Researcher: We have a nanobody, a single-domain antibody, posed against acylphosphatase from bacteria, a small enzyme that hydrolyses acyl phosphates. Residue numbers simply count along each chain shown, not along an antibody numbering scheme.
Target sequence: MVMALRTVYLLVTGKVQGVFFRQSTRRTAQALGLCGYVRNLASGQVEALVQGESSAVQVLITYCSTGPERARVDRLDQEELSSENLHQFLTLMGVDSIGEGFSLLPDR
Starting nanobody: QVQLQESGGGLVQPGGSLRLSCAASGDVDSIWLMGWYRQSPGKQRELVATIIDGRLKYHVYSVKGRFTISRENAKNAWYLQMNSLKPEDTGVYYCHAATGRGRDSWGQGTQVTVSS

Predicted structure:
Amino acid sequence: MVMALRTVYLLVTGKVQGVFFRQSTRRTAQALGLCGYVRNLASGQVEALVQGESSAVQVLITYCSTGPERARVDRLDQEELSSENLHQFLTLMGVDSIGEGFSLLPDR
Amino acid sequence: QVQLQESGGGLVQPGGSLRLSCAASGDVDSIWLMGWYRQSPGKQRELVATIIDGRLKYHVYSVKGRFTISRENAKNAWYLQMNSLKPEDTGVYYCHAATGRGRDSWGQGTQVTVSS
Repeated sequence: MVMALRTVYLLVTGKVQGVFFRQSTRRTAQALGLCGYVRNLASGQVEALVQGESSAVQVLITYCSTGPERARVDRLDQEELSSENLHQFLTLMGVDSIGEGFSLLPDR
Repeated sequence: QVQLQESGGGLVQPGGSLRLSCAASGDVDSIWLMGWYRQSPGKQRELVATIIDGRLKYHVYSVKGRFTISRENAKNAWYLQMNSLKPEDTGVYYCHAATGRGRDSWGQGTQVTVSS
């Protein structure tokens, strides 16, 4: 049975770069069977686009609200994306497509 | 390095129960993911349940309510309680750990067979 996909954009503010945040997010997402990406932003924030089964997406969101031991998460912004808006959103973010895995993208 | 060893597999009738155990040794303090995967014949290995950061539990939909992952306070053992077993749960079950250095560790697997 194919479960409906949930797609969420996350923006993480705090002491979140240089503290294993991106790598731990990618590995957590891979373990949960999620697709999407994570990358550092020039602002000092970390962003992620997360797609997959609703409860697995929620576990990743909960993880990102705390992050790995060396991180300090001050704010986690979330935005649900519809399938209708996803392509346009990815174009704005400079991302060609979401593959079948979870990627670590170059900084933006 | 983390080394993992599973136990508790076997043959059971539908509706029965099994408890799988994973013992971890080596650099166990570096573990931040603990989990169970299974592989049915002719299929890819799939996630069954995981504990993230020692605290956040996730069970895939097909086992939610029937299987329960748990762990010791130390990061050296975790378990999968499997109740209400169905023939489709048949497969080789692997314990899994991921550490901070990015390498995954896997056990050798334990066979679970659910057949009348």
How does this starting design sit?

Modeller: It lies mainly across two target helices, one carrying Ser24 to Leu32 and the other Ser55 to Tyr63. From the binder's CDR1, Trp32 covers the target's Ser24, Arg27 and Thr28, while Leu33 meets Ala31. Framework Leu47 rests on Leu32. In CDR2, Ile52 fills in against Thr28, Leu32 and Tyr63, Leu56 against Thr62 and Tyr63, and Tyr58 against Leu32, Ser55, Ala56 and Val59, with a hydrogen bond to Glu53. CDR3 works on Arg27: Thr99 through a backbone hydrogen bond, Asp104 through a salt bridge. All of this, structures and outcomes alike, is computed rather than observed, so whether any design really binds is unknown. Each step changes the parent, the best design so far, and only a step that ranks higher replaces it.

Researcher: The first step pairs W32D in CDR1 with A98V in CDR3. What happens?

Modeller: It ranks lower than the parent. Asp32 forms a salt bridge with the target's Arg27 but gives up tryptophan's cover of Ser24 and Thr28. Val98 now rests on Arg27, while Thr99 and Asp104 both lose their bonds to it. One likely reason is that the new salt bridge only replaces an old one, while the aromatic surface is lost.

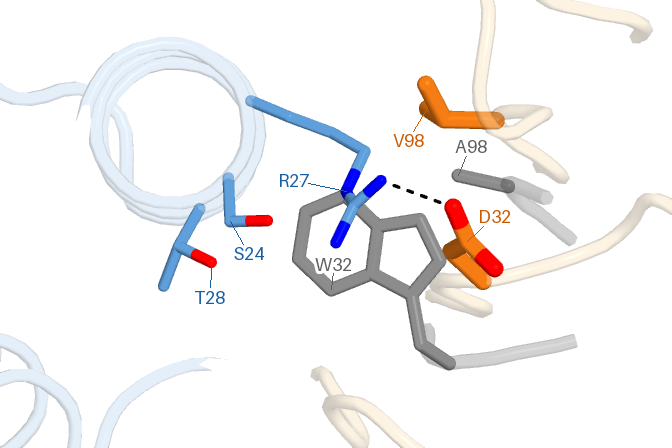
W32D and A98V, with the old side chains in gray, the new ones in orange and the target's Ser24, Arg27 and Thr28 in blue. Only one of the repeated predictions is pictured each time, with dashes for its possible hydrogen bonds; some don't hold up in repeat predictions, and the text doesn't count them.

Researcher: Next, two CDR2 mutations together: I52R and Y58R.

Modeller: Computed binding goes down sharply. In the parent, Ile52 and Tyr58 cover a largely greasy patch that includes the target's Leu32, Ala56 and Val59. With two arginines there, the model finds no placement it can trust. Burying two positive charges against such a surface is probably costly, though the step can't say which one hurts more.

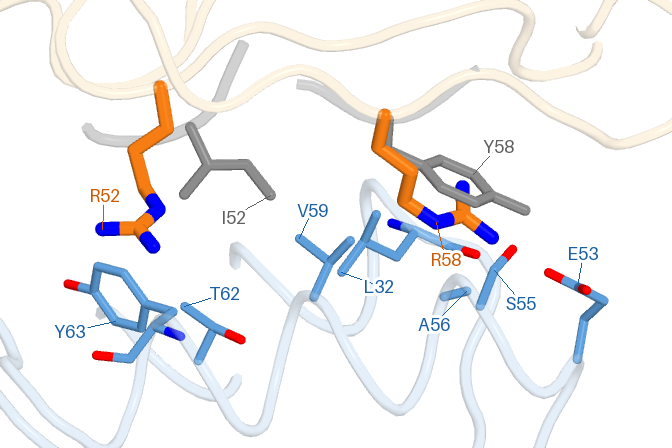
Y58R and I52R, laid onto the earlier design's pose, with the target's Leu32, Glu53, Ser55, Ala56, Val59, Thr62 and Tyr63.

Researcher: And R55P with Y58G, also in CDR2?

Modeller: The calculation strongly disfavors this pair. Arg55 only grazes the target's Thr66, whereas Tyr58 holds Leu32, Ser55, Ala56, Val59 and Glu53. Glycine has no side chain to replace any of that, which may be why the complex can't be placed reliably. Proline at 55 could contribute too.

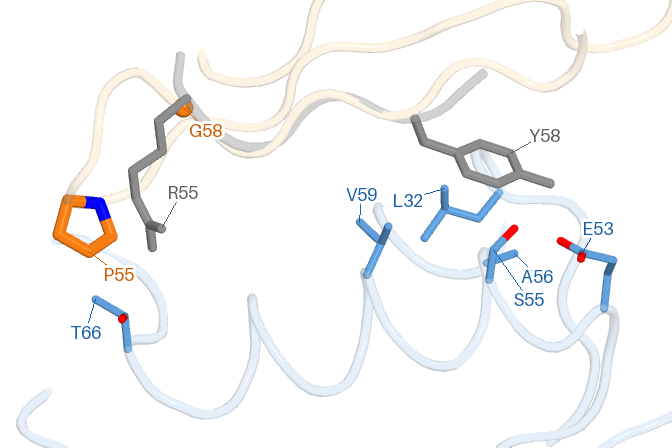
Y58G and R55P, laid onto the earlier design's pose, with the target's Leu32, Glu53, Ser55, Ala56, Val59 and Thr66.

Researcher: Suppose position 58 stays greasy: Y58V, together with W32T in CDR1.

Modeller: This one is predicted to bind far more weakly than the parent, and again no dependable pose emerges. Valine is greasy but much smaller than tyrosine and can't make the hydrogen bond to the target's Glu53. Threonine likewise offers far less surface than Trp32 over Ser24, Arg27 and Thr28. Two aromatic rings go at once, so the loss can't be divided between them.

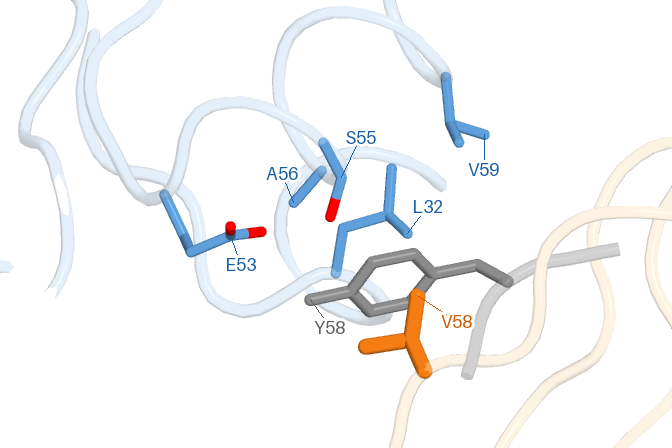
Y58V beside the target's Leu32, Glu53, Ser55, Ala56 and Val59.

Researcher: Now D53Y in CDR2 with G100D in CDR3, two places at the margins of the contact.

Modeller: It ranks lower. Asp53 lightly touches the target's Tyr63 and Gly67, and Gly100 does the same with Phe20 and Arg27. An acid near Arg27 sounds helpful on charge alone, yet the variant's pose is too uncertain to show whether Asp100 ever reaches it. The contacts don't explain this result.

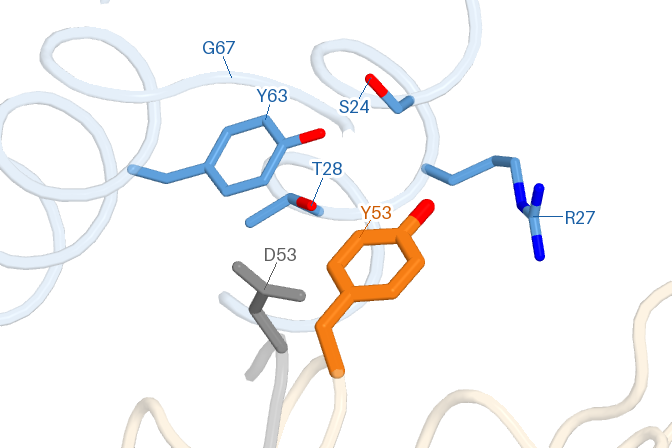
D53Y beside the target's Ser24, Arg27, Thr28, Tyr63 and Gly67.

Researcher: What about R55M in CDR2 with G102D in CDR3?

Modeller: Computed binding stays level, so the parent stands. Met55 loses Arg55's faint touch on the target's Thr66. Asp102 gains a hydrogen bond to Gln23, and the backbones of Arg101 and Arg103 each gain one to Arg27. Those additions bring no predicted benefit, perhaps because polar bonds at an exposed edge repay little more than the water they displace.

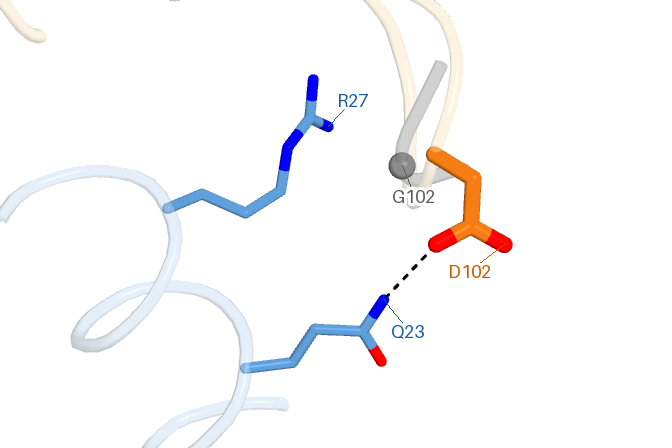
G102D beside the target's Gln23 and Arg27.

Researcher: Back to 58 with a close relative of tyrosine: Y58F, joined by R55F.

Modeller: The pair ranks far lower, without a trustworthy pose. Phenylalanine keeps the ring but lacks the hydroxyl, so it can't hydrogen-bond to the target's Glu53 as Tyr58 does. That loss may matter, but R55F adds a second bulky greasy group nearby, and nothing here separates the two.

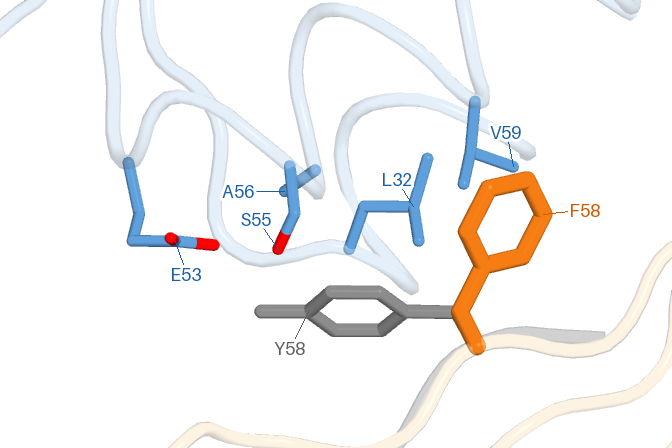
Y58F, laid onto the earlier design's pose, with the target's Leu32, Glu53, Ser55, Ala56 and Val59.

Researcher: I52K in CDR2 comes next, with T99S in CDR3.

Modeller: Computed binding drops by a wide margin, and the pose is unreliable. Ile52 sits against the target's Thr28, Leu32 and Tyr63, where a lysine's charge is probably poorly matched. T99S is a gentler change, since serine still has the backbone that Thr99 uses to reach Arg27, but the step doesn't test it alone.

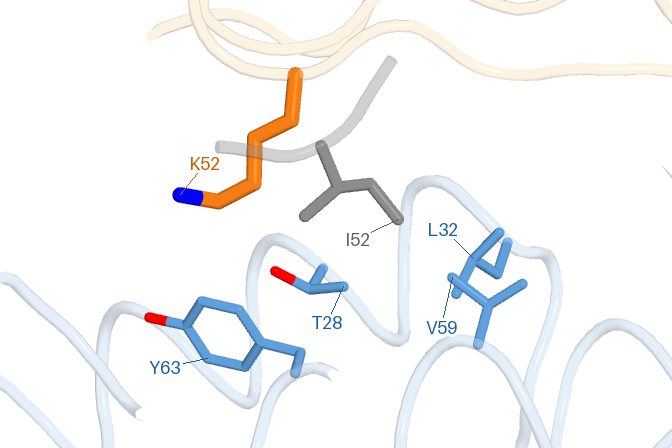
I52K beside the target's Thr28, Leu32, Val59 and Tyr63.

Researcher: Another try at CDR1: W32I, with R103Q in CDR3.

Modeller: No real change is predicted, and the parent stays. Ile32 still rests on the target's Arg27 but leaves Ser24 and Thr28. Gln103 loses a slight touch on Arg27, and Thr99 loses its backbone hydrogen bond there. Contacts shrink without a predicted penalty; removing a positive charge from beside Arg27 may offset some of the loss.

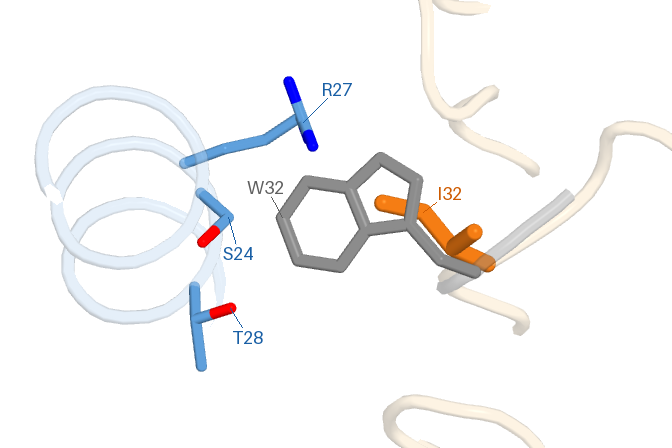
W32I beside the target's Ser24, Arg27 and Thr28.

Researcher: Then R55S in CDR2 and G100R in CDR3.

Modeller: The calculation disfavors it. Gly100 sits lightly by the target's Phe20 and Arg27, so an arginine there brings like charge towards Arg27, a plausible handicap. Charge can't be the whole story, because the step with G100D also ranks lower. The pose is again too uncertain to read contacts from.

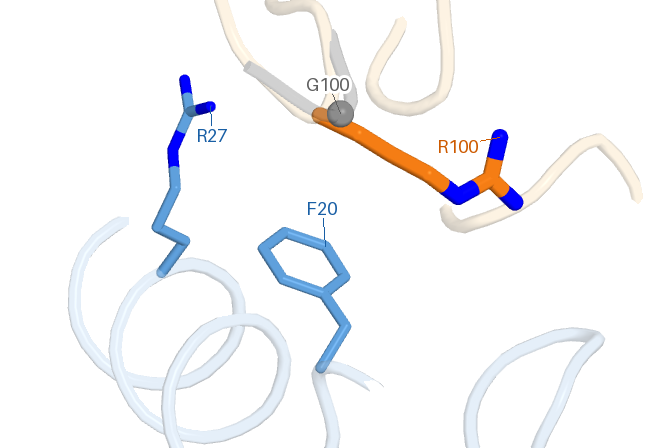
G100R beside the target's Phe20 and Arg27.

Researcher: Two neighbors in CDR3 now: A98D and T99S.

Modeller: Computed binding goes up, and both mutations carry forward into a new parent. Ala98 merely grazes the target's Arg27, whereas Asp98 forms a salt bridge with it. Ser99 gives up Thr99's backbone hydrogen bond to that same arginine, and framework Tyr61 gains contact with Met1. Opposite charges meeting at Arg27 are the likeliest source of the gain, though the two mutations arrive together.

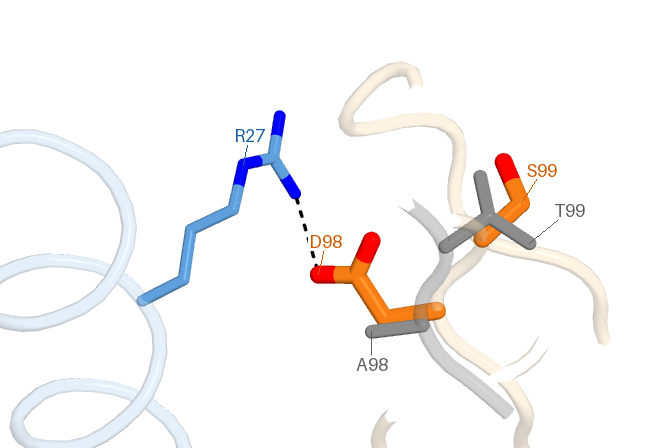
A98D and T99S beside the target's Arg27.

Researcher: On that parent, M34V in CDR1 and G54D in CDR2.

Modeller: This ranks higher as well, so Val34 and Asp54 join the parent. Neither residue touches the target before or after. Around them, Leu47 gains the target's Ala31, but Asp53 lets go of Tyr63, Tyr58 lets go of Val59, and Arg101 ends up near Arg70, a like charge. The contacts don't account for the improvement.

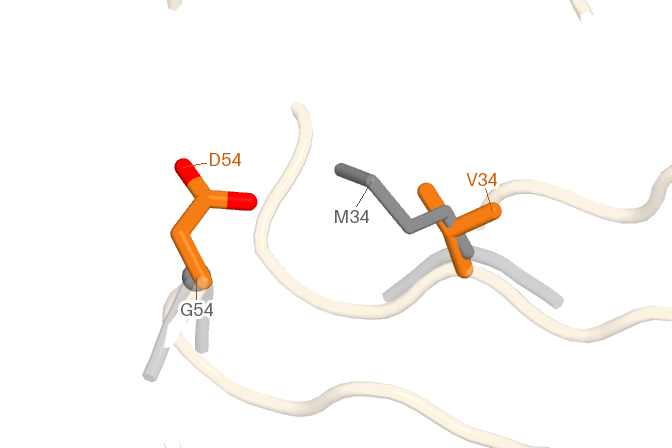
M34V and G54D, where no target residue is close enough to be drawn.

Researcher: Arg101 near another arginine looks awkward. What does R101V do, alongside G100E?

Modeller: It is predicted to bind more weakly. Val101 escapes the target's Arg70 and lightly touches Arg27, while Glu100 stays as marginal to Phe20 as Gly100 was. Trp32 gains Phe20, but Leu47 loses Ala31 and Asp98 loses its close packing against Arg27. Relieving the like charge evidently doesn't make up for the rest, and the contacts leave the reason open.

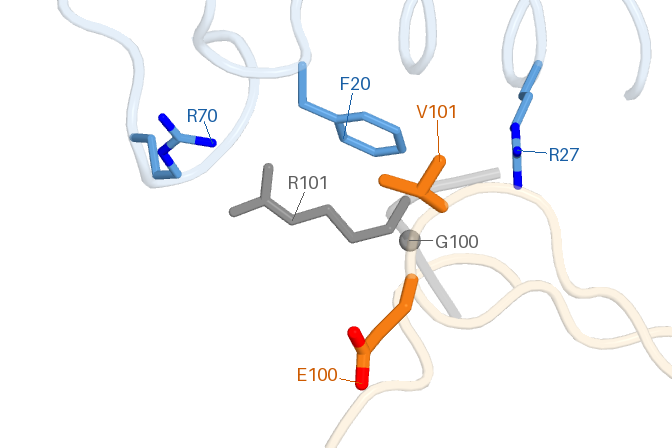
R101V and G100E beside the target's Phe20, Arg27 and Arg70.

Researcher: What if the acid moves between loops: W32D with D98I?

Modeller: Computed binding falls a long way. Asp32 takes over the salt bridge to the target's Arg27, and Ile98 keeps only packing there. The parent's Trp32 also covers Ser24 and Tyr63, and both contacts go. Leu47 loses Ala31, and Leu56 trades Thr62 for Val59. The charge pairing is merely relocated, so the missing aromatic surface is a reasonable suspect.

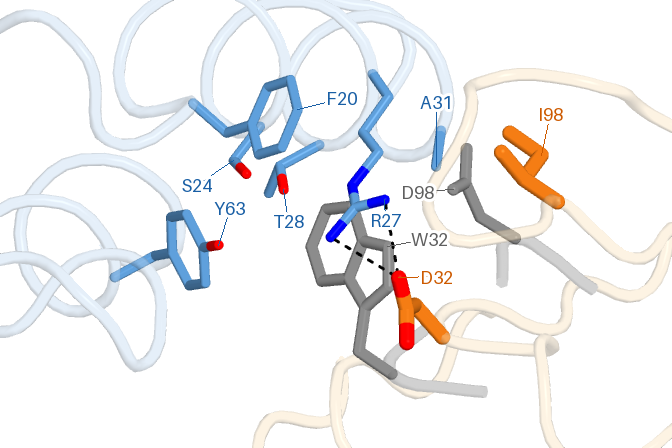
W32D and D98I beside the target's Phe20, Ser24, Arg27, Thr28, Ala31 and Tyr63.

Researcher: A small polar residue, then: W32S, with R103D in CDR3.

Modeller: It ranks lower than the parent. Ser32 makes a hydrogen bond to the target's Arg27 but no longer covers Ser24 or Tyr63, and Asp103 has no lasting contact. Leu47 again loses Ala31. Serine is probably too small to replace the ring, even with a polar bond in hand.

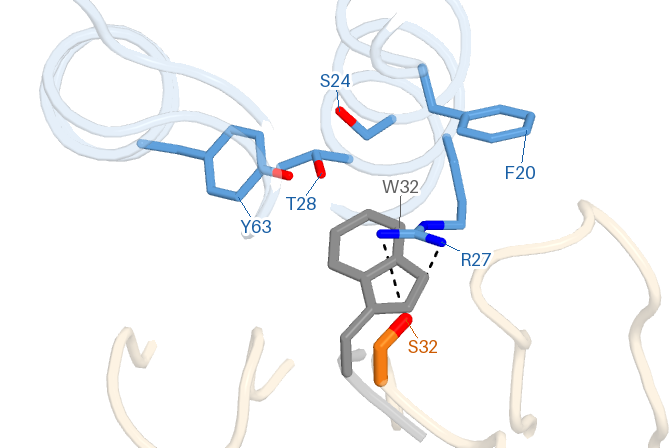
W32S beside the target's Phe20, Ser24, Arg27, Thr28 and Tyr63.

Researcher: At the far end of CDR2, L56T, paired with D104E in CDR3.

Modeller: The calculation disfavors this heavily, and no reliable pose comes out. Leu56 rests on the target's Thr62 and Tyr63, and threonine is smaller and more polar, so it likely fills that spot poorly. Asp104 only skims Arg27 in this parent, and its part in the drop is unknown.

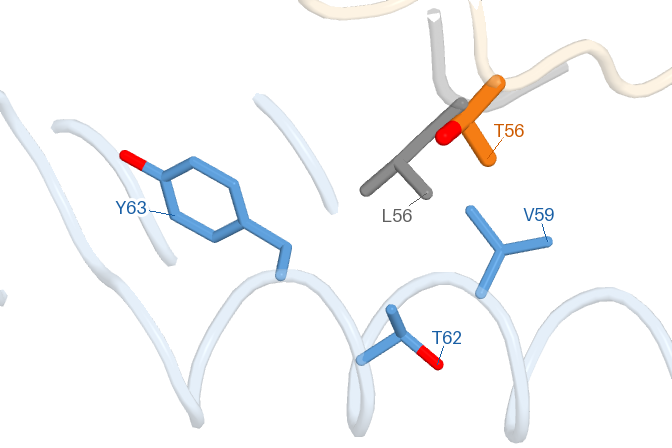
L56T beside the target's Val59, Thr62 and Tyr63.

Researcher: Position 32 with a different ring: W32Y, plus R55H in CDR2.

Modeller: The pair is predicted to bind more tightly, and Tyr32 and His55 enter the parent. Tyr32 stays against the target's Tyr63 and adds hydrogen bonds to Thr28 and to the backbone of Ser24, in place of tryptophan's packing on Ser24 and Arg27. Thr50 gains Ala31, while His55 has no steady contact. A ring that also carries a hydroxyl seems to suit this mixed surface, though R55H isn't tested apart from it.

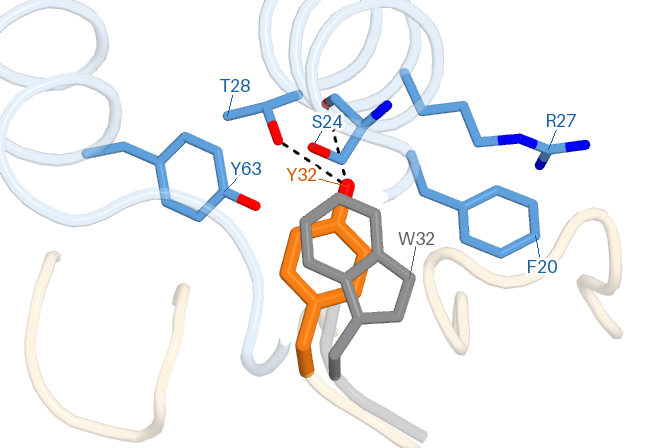
W32Y beside the target's Phe20, Ser24, Arg27, Thr28 and Tyr63.

Researcher: Y58E in CDR2 with G100P in CDR3?

Modeller: Computed binding goes down, and the nanobody settles in a different pose. Glu58 loses the target's Leu32, Ser55 and Ala56, and Pro100 loses Gly100's slight touch on Phe20. A negative charge is likely a poor substitute for an aromatic ring on that patch.

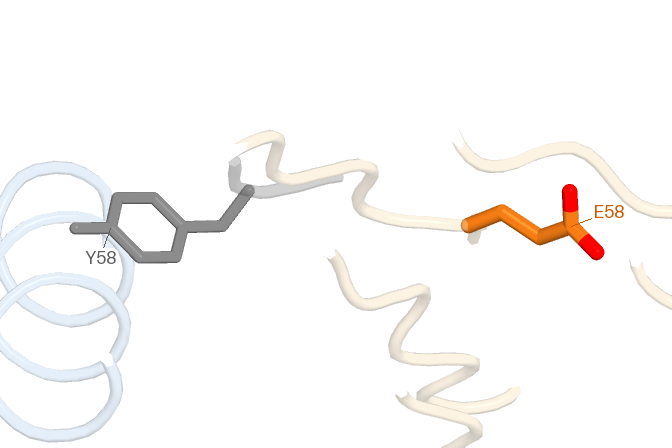
Y58E, with the old binder laid onto the new pose and no target residue close enough to be drawn.

Researcher: And Y32D with D104E?

Modeller: This ranks lower. Asp32 makes a salt bridge with the target's Arg27 but drops the hydrogen bonds to Ser24 and Thr28 and the contact with Tyr63. Leu33 shifts from Thr28 to Arg27, Leu47 loses Ala31, and Glu104 has no steady contact. Since Asp98 already pairs with Arg27, a second acid probably adds little.

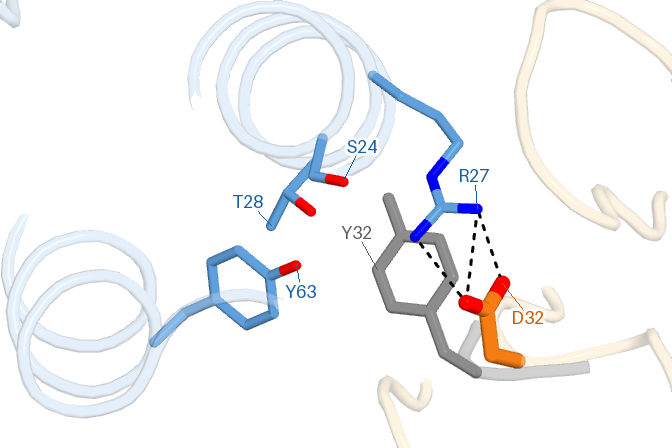
Y32D beside the target's Ser24, Arg27, Thr28 and Tyr63.

Researcher: So which design stands at the end?

Modeller: The parent from the W32Y and R55H step. It differs from the start by W32Y, M34V, G54D, R55H, A98D and T99S, and its computed binding is far better than the start's.
Final nanobody: QVQLQESGGGLVQPGGSLRLSCAASGDVDSIYLVGWYRQSPGKQRELVATIIDDHLKYHVYSVKGRFTISRENAKNAWYLQMNSLKPEDTGVYYCHADSGRGRDSWGQGTQVTVSS

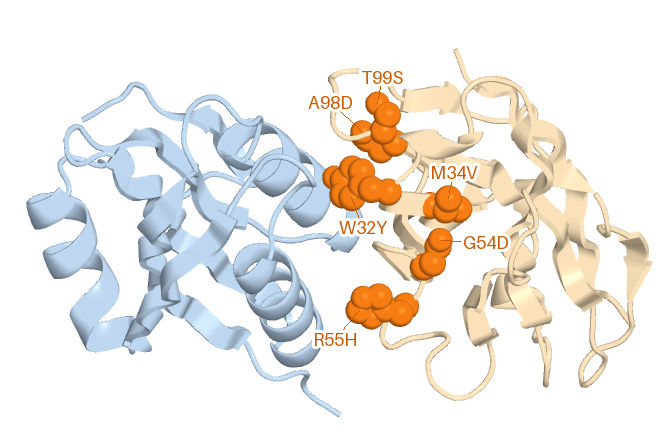
The whole final complex, with the target in pale blue, the binder in pale orange and the side chains that differ from the start as orange spheres.

Researcher: What does this target want from a binder?

Modeller: The predictions favor a greasy and aromatic CDR2 face with one well-placed acid beside it. Position 58 wants tyrosine: arginine, glycine, valine, phenylalanine and glutamate all rank lower there, though always with a partner mutation. Position 52 favors a greasy side chain such as isoleucine against Thr28, Leu32 and Tyr63, since both steps that put a positive charge there fall far. Leucine at 56 looks worth keeping, on the evidence of one paired step.

At position 32 an aromatic ring is favored, and tyrosine, which can also hydrogen-bond, does best. Isoleucine holds level in its pair, while aspartate, serine and threonine come out lower in theirs. The target's Arg27 calls for an acid, and position 98 appears to be the place for it; aspartate at 32 makes the same salt bridge but sacrifices the ring. Glycine at 100 is best left alone, as aspartate, arginine, glutamate and proline all sit in lower-ranking pairs.

What to avoid, then, is charge on the greasy patch, small residues where rings belong, and counting polar contacts as gains in themselves. The benefit of M34V with G54D remains unexplained, and because every step changes two residues, each of these lessons is a lean rather than a proof.